The target is a DUF2258 domain-containing protein from Thermoprotei.

Target sequence: MAKARLRKVIGGYVTVTLPPENAIELIEKLRERLGRGGEDVEDALRIIRNFDTFYEFMRKKFKEFLYPKKSVSDMIKGNVIVDKVKLIKNGEKLVTIVFDRSVEDRVVEETIRDMGLDLVVEE

Starting nanobody, numbered sequentially along the chain: QVQLVESGGGLVQSGDSLRLSCTASGRTSGIASMGWYRQAPGKRRELVADILYFGTTNYADSVKGRFTISRDNTKDTVYLQMNSLKPEDTAVYYCNAWDYVSNEEYWGKGTQVTVSS

Every structure and binding outcome here is a computed prediction, not a measurement.

The first variant is W98E, in CDR3. Binder W98 hydrogen bonds to the backbone of target Y67 and rests against P68 and K69. W98E is expected to weaken binding greatly. No reliable bound pose emerges, which suggests that a negative charge near target K69 cannot replace the broad ring and its hydrogen bond donor.

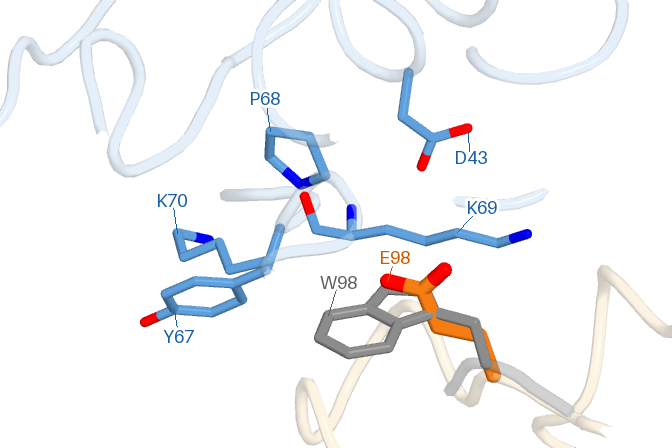
W98E overlaid on the earlier design's pose, with the old side chain gray, the new one orange, and target D43, Y67, P68, K69 and K70 blue. The close-ups each come from a single predicted structure, whose polar contacts are dashed; the text follows the consensus of the predictions, so the two can differ.

Next is Y100W/N103D. Binder Y100 hydrogen bonds to target D43 and R46, lies against D43, I47 and F54, and pairs backbones with Y67. Binder N103 contacts target Y67 and hydrogen bonds to K70. With this pair tried, binding drops sharply, per model. The binder cannot be placed with confidence. The bulkier ring, the new charge or both could be responsible.

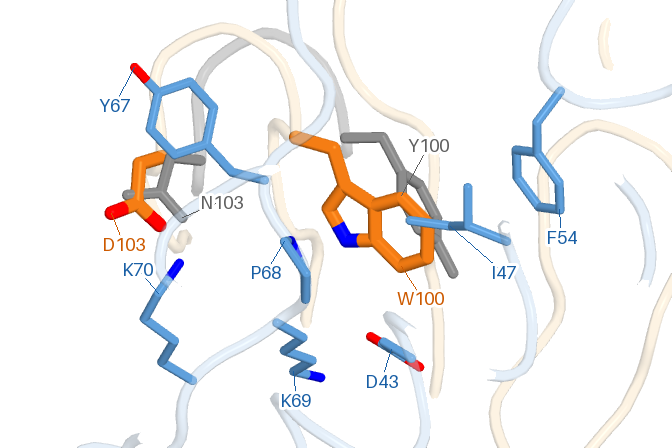
Y100W/N103D with target D43, I47, F54 and Y67 through K70.

Y53D/F54L alters CDR2, where binder Y53 has no consistent target contact and binder F54 leans on target T53. Under these changes, the interface is predicted to become weaker. D53 also finds no partner, and L54 still meets target T53, so the contacts do not explain the loss.

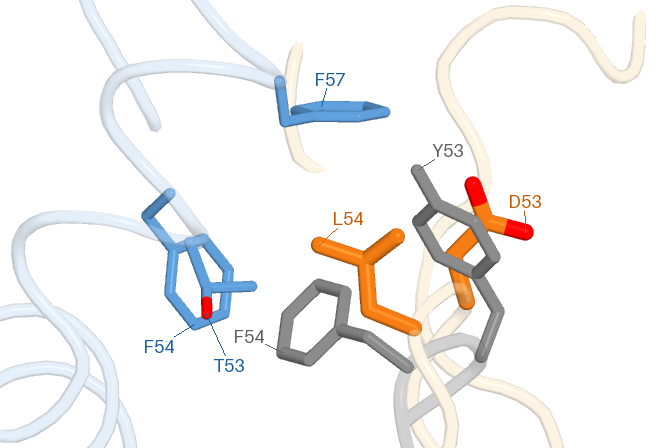
Y53D/F54L with target T53, F54 and F57.

D50S replaces a CDR2 aspartate that forms salt bridges with target R46 and K69. Against the running best, D50S likely loses on binding by a wide margin. The model finds no convincing pose, probably because a short, neutral serine cannot balance those two positive charges.

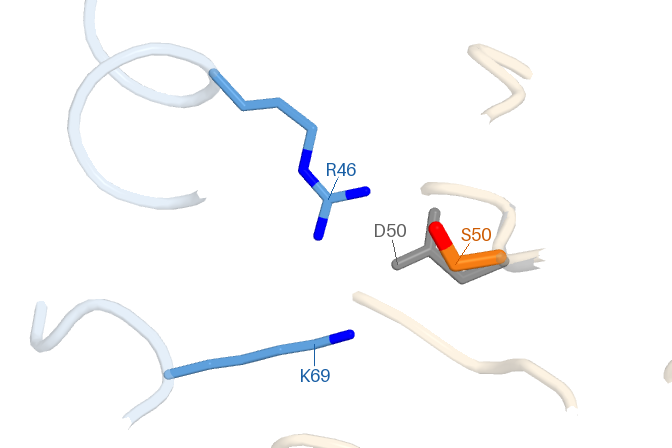
D50S overlaid on the earlier design's pose, with target R46 and K69.

Y100I changes the tyrosine that bonds to target D43 and R46 and sits against I47 and F54. Compared with the running best, its predicted binding is judged far worse. No dependable pose results. Isoleucine is hydrophobic but lacks the reach and hydroxyl that seem to let tyrosine serve both the nonpolar and charged parts of this site.

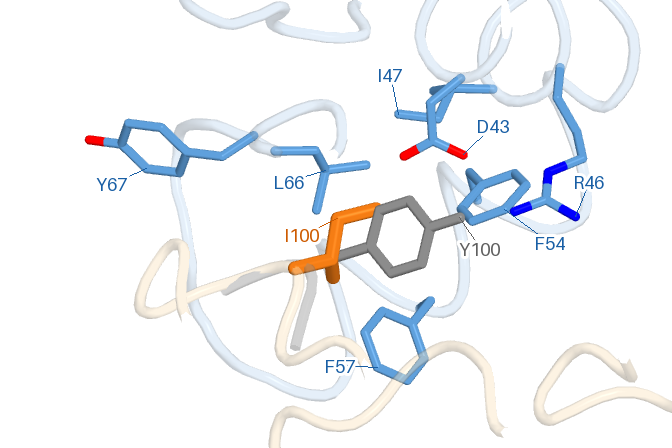
Y100I with target D43, R46, I47, F54 and Y67.

N96D puts an acid in place of a CDR3 asparagine that only grazes target K69. In silico, N96D should lower affinity substantially. The complex becomes uncertain, which so slight a contact does not explain. One possibility is that another acid is unwelcome near binder D50, which already pairs with that lysine.

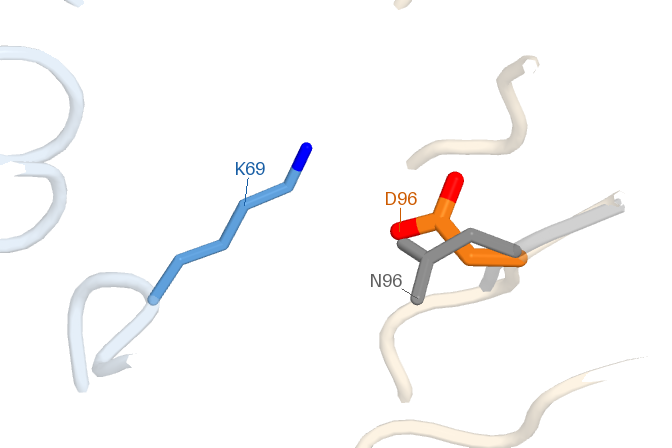
N96D overlaid on the earlier design's pose, with target K69.

V101E changes a CDR3 valine that nestles against target K61 and K63. It is expected to weaken binding. E101 keeps the K63 contact, loses K61 and forms a salt bridge with neither. These lysines may be offering their hydrocarbon stems, which suit valine, more than their charged tips.

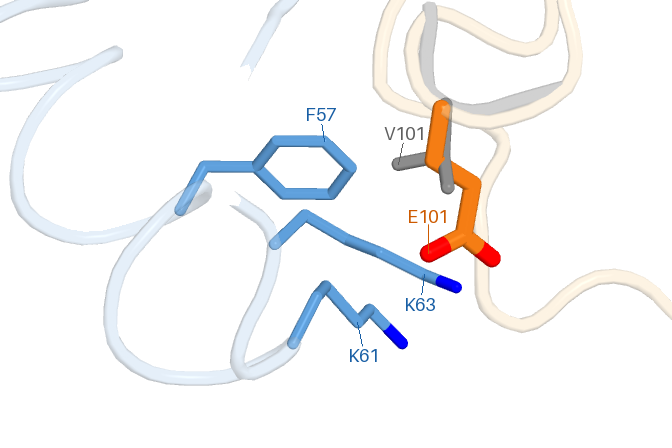
V101E with target F57, K61 and K63.

N103Q lengthens by one carbon the amide that touches target Y67 and hydrogen bonds to K70. When it is tried, binding falls steeply, per model. There is no trustworthy pose to inspect. Since the amide group is retained, its exact placement probably matters.

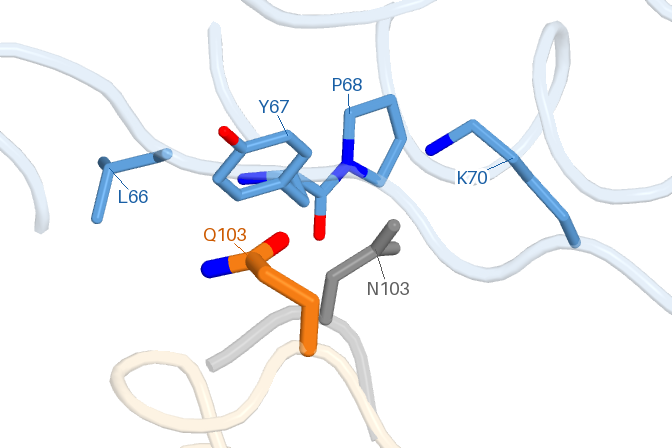
N103Q overlaid on the earlier design's pose, with target L66, Y67, P68 and K70.

F54Y/Y100L adds a hydroxyl to the binder ring beside target T53 and replaces the tyrosine engaging target D43, R46, I47 and F54. Under this pair, the modelled interface becomes much weaker. The binder finds no settled position. By analogy with Y100I, the loss of Y100 may be enough, though the two changes are not separated.

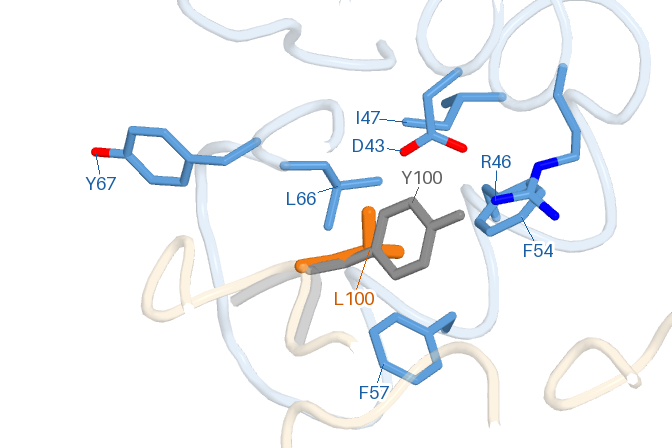
The Y100L change with target D43, R46, I47, F54 and Y67.

S33L/N58K spans two loops. Binder S33, in CDR1, hydrogen bonds to target R46, while N58, in CDR2, has no regular partner. Against the running best, S33L/N58K likely wins on binding. L33 now lies along target R46, and K58 skims target E42 and R46. Binder W98 gains packing with target Y67, and binder Y100 gains P68 while losing its hydrogen bond to R46. Closer nonpolar packing may outweigh the lost hydrogen bonds, but neither change can take the credit from this variant alone. Both are carried forward.

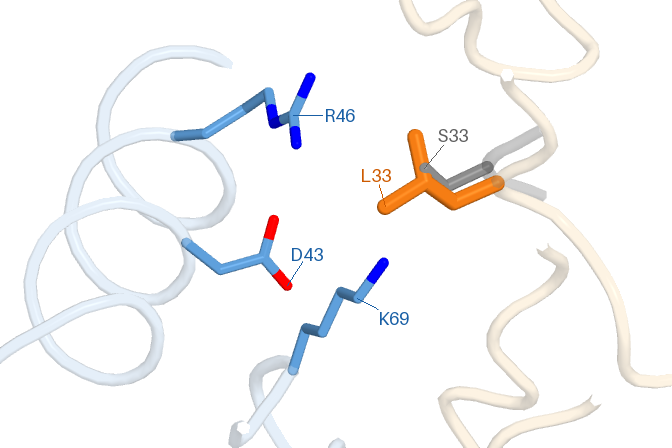
The S33L change with target D43, R46 and K69.

N96Q/N103L replaces two CDR3 asparagines. In the running best, N96 hydrogen bonds to target K69, and N103 bonds to target K70 while touching Y67. This variant's computed binding is judged far worse. Q96 hardly meets K69, L103 keeps only the Y67 contact, and binder L33 comes away from target R46. Losing hydrogen bonds to both lysines is a plausible cause.

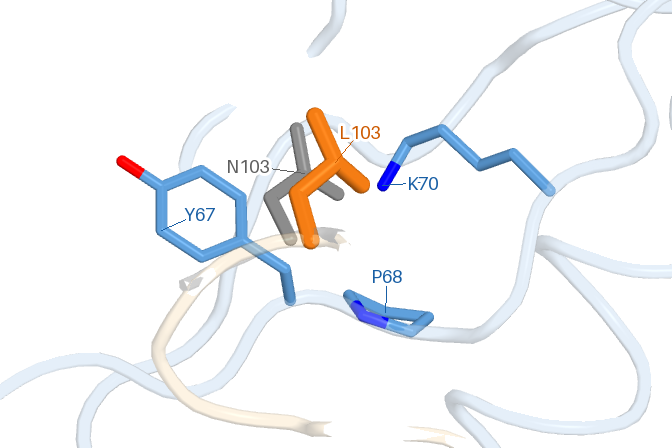
The N103L change with target Y67, P68 and K70.

T56I changes a CDR2 threonine that just brushes target N50. In silico, T56I should raise affinity for the target. I56 makes a fuller contact with N50, presumably because it keeps threonine's branched shape while extending more nonpolar surface toward the target. It joins L33 and K58 in the running best.

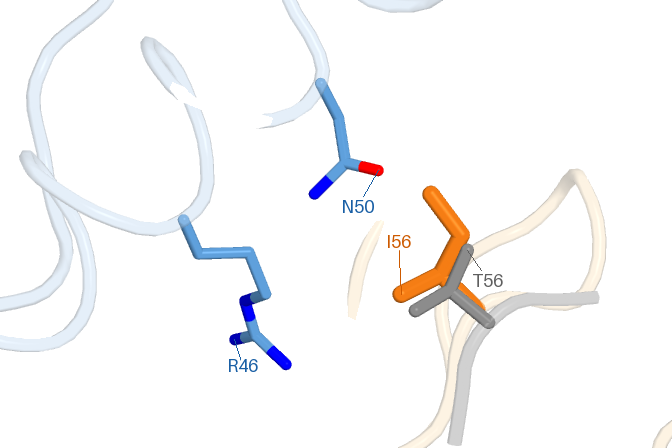
T56I with target R46 and N50.

L33F/I56P replaces the leucine against target R46 and the isoleucine against target N50. The pair is expected to weaken binding. F33 contacts target K69 instead of R46, and P56 makes only glancing contact with R46 and N50. The ring may fit poorly beside the arginine, and proline may be too short or restrictive. Their shares of the loss are unknown.

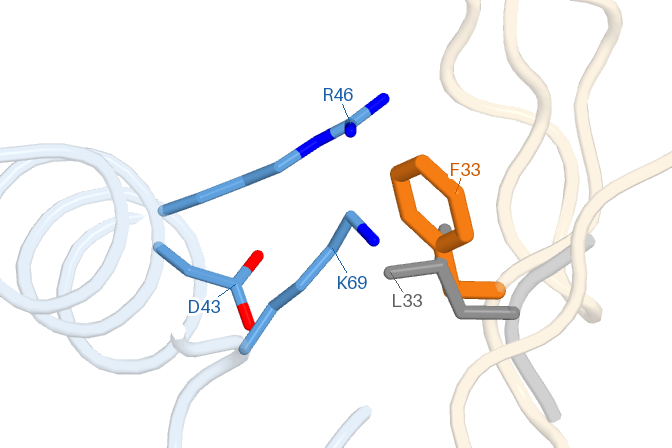
The L33F change with target D43, R46 and K69.

L33S returns the leucine on target R46 to serine, leaving binder I56 and K58 in place. With this reversal tried, binding drops, per model. S33 scarcely reaches R46, binder N103 loses its hydrogen bond to target K70, and binder K58 no longer sits near the like charge of R46. This isolates position 33 and indicates that leucine helps in its own right, probably by packing along the arginine.

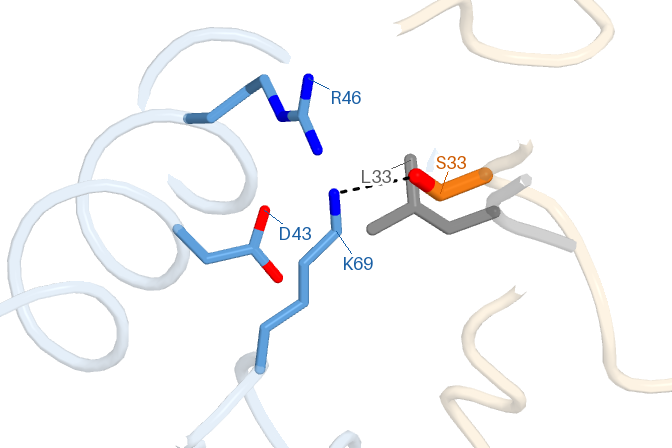
L33S with target D43, R46 and K69.

Y100F removes only the hydroxyl from a tyrosine that now hydrogen bonds to target D43, contacts D43, I47 and F54, and pairs backbones with Y67. Under Y100F, the interface is predicted to become far weaker. No credible pose remains. The ring alone appears insufficient, pointing to the hydroxyl's bond with target D43 as an anchor.

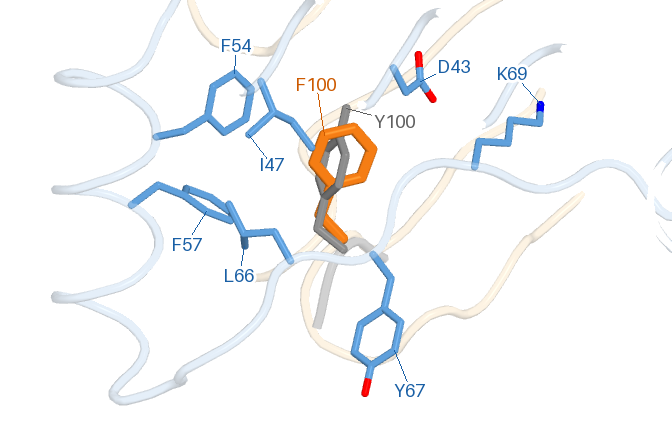
Y100F with target D43, I47, F54, Y67 and K69.

F54V shrinks binder F54, which in the running best covers target T53, F54 and F57. Against that design, F54V likely loses on binding. V54 reaches only T53, although binder V101 picks up target F57. A smaller aliphatic side chain seems a poor match for this aromatic patch, consistent with Y53D/F54L.

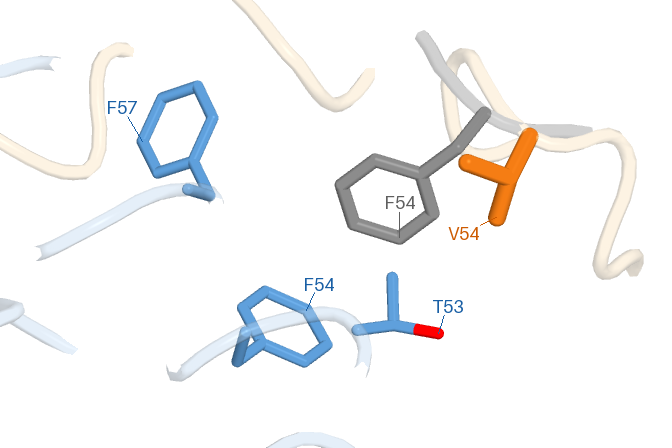
Binder F54V with target T53, F54 and F57.

D50P/N96D removes one acid and adds another. Binder D50 now forms a salt bridge with target R46 alone, and binder N96 hydrogen bonds to target K69. Set beside the running best, the variant is judged worse in predicted binding. P50 has no lasting contact, D96 forms a salt bridge with K69, and binder K58 is no longer close to R46. The new bridge apparently does not make up for the lost one, or for any backbone strain from proline.

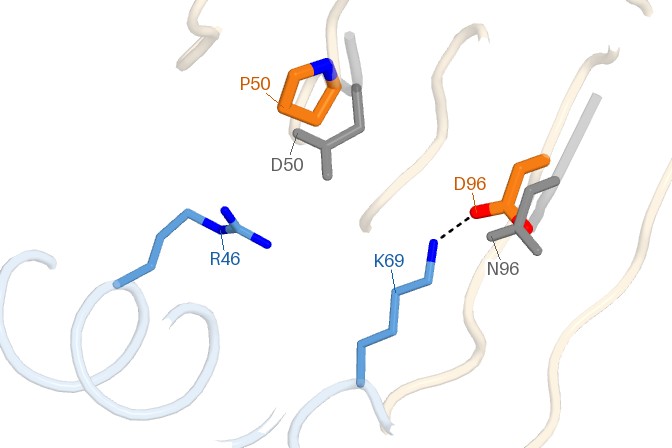
D50P/N96D with target R46 and K69.

W98E comes up again, now on a running best in which W98 spreads across target Y67, P68 and K69 and bonds to the Y67 backbone. In silico, it should lower affinity greatly. Again the binder cannot be reliably placed. The same result on two backgrounds suggests that the changes in CDR1 and CDR2 do not relieve the need for this tryptophan.

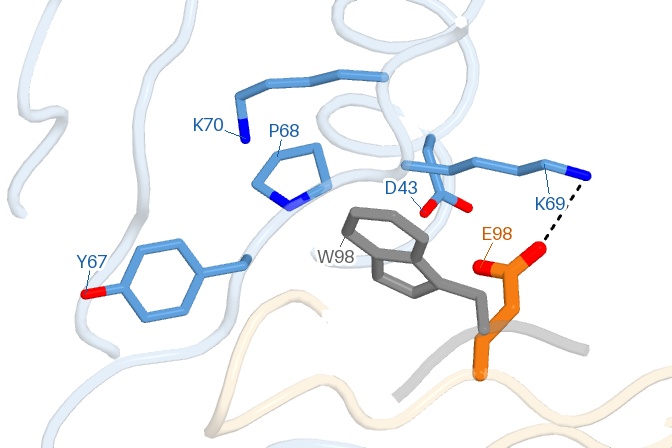
W98E with target D43, Y67, P68, K69 and K70.

Y100Q substitutes an amide for the phenol that bonds to target D43 and fits against D43, I47 and F54. It is expected to weaken binding severely. Q100 keeps both the D43 hydrogen bond and the backbone pairing with target Y67, but the packing is gone. Binder W98 also loses its packing against Y67, and binder N103 its bond to target K70. Read with Y100F, this suggests that the site needs ring and hydroxyl together.

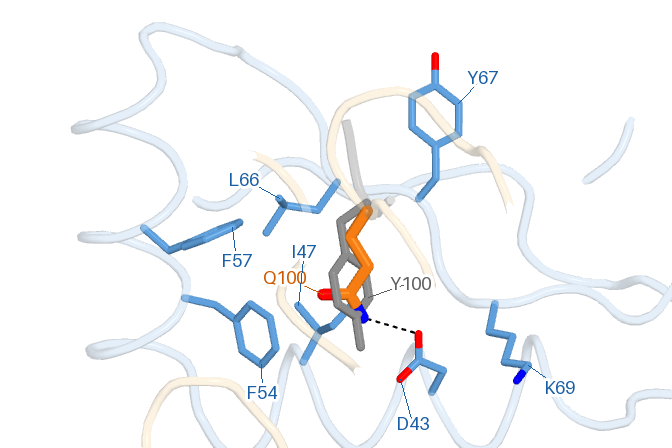
Y100Q with target D43, I47, F54, Y67 and K69.

The best design overall carries S33L/T56I/N58K. Its interface is modelled with confidence, and its predicted binding is far better than that of the start.

Final sequence: QVQLVESGGGLVQSGDSLRLSCTASGRTSGIALMGWYRQAPGKRRELVADILYFGITKYADSVKGRFTISRDNTKDTVYLQMNSLKPEDTAVYYCNAWDYVSNEEYWGKGTQVTVSS

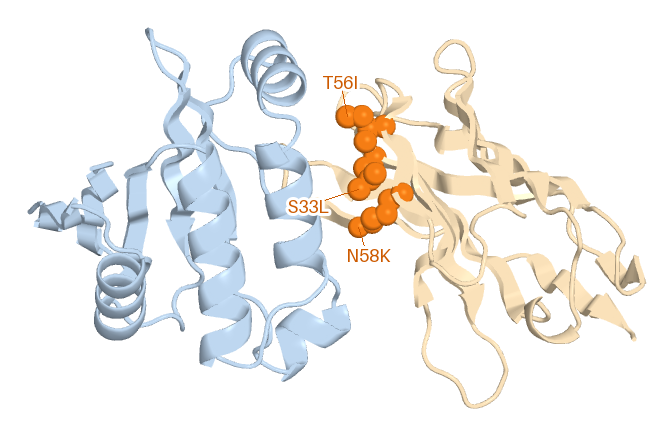
The whole final complex, with the target pale blue, the binder pale orange, and the changed side chains L33, I56 and K58 as orange spheres.

For this target, the predictions favor an interface built on two CDR3 aromatics. Binder Y100 supplies a hydroxyl for target D43 and a ring for I47 and F54, and every variant replacing it fares far worse. Binder W98 covers target Y67 through K69 and bonds to the backbone there. Around them, the predictions favor short polar side chains: an acid at binder 50 for target R46, and asparagines at 96 and 103 for target K69 and K70.

Elsewhere they favor nonpolar packing, even against polar residues: binder L33 on target R46, I56 on N50, V101 on K61 and K63, and binder F54 on target T53, F54 and F57. Binder K58 is never tested alone and sits near the like charge of target R46, so its value is uncertain. The predictions argue against shrinking the aromatics, lengthening the asparagines, or adding an acid merely because a target lysine is close.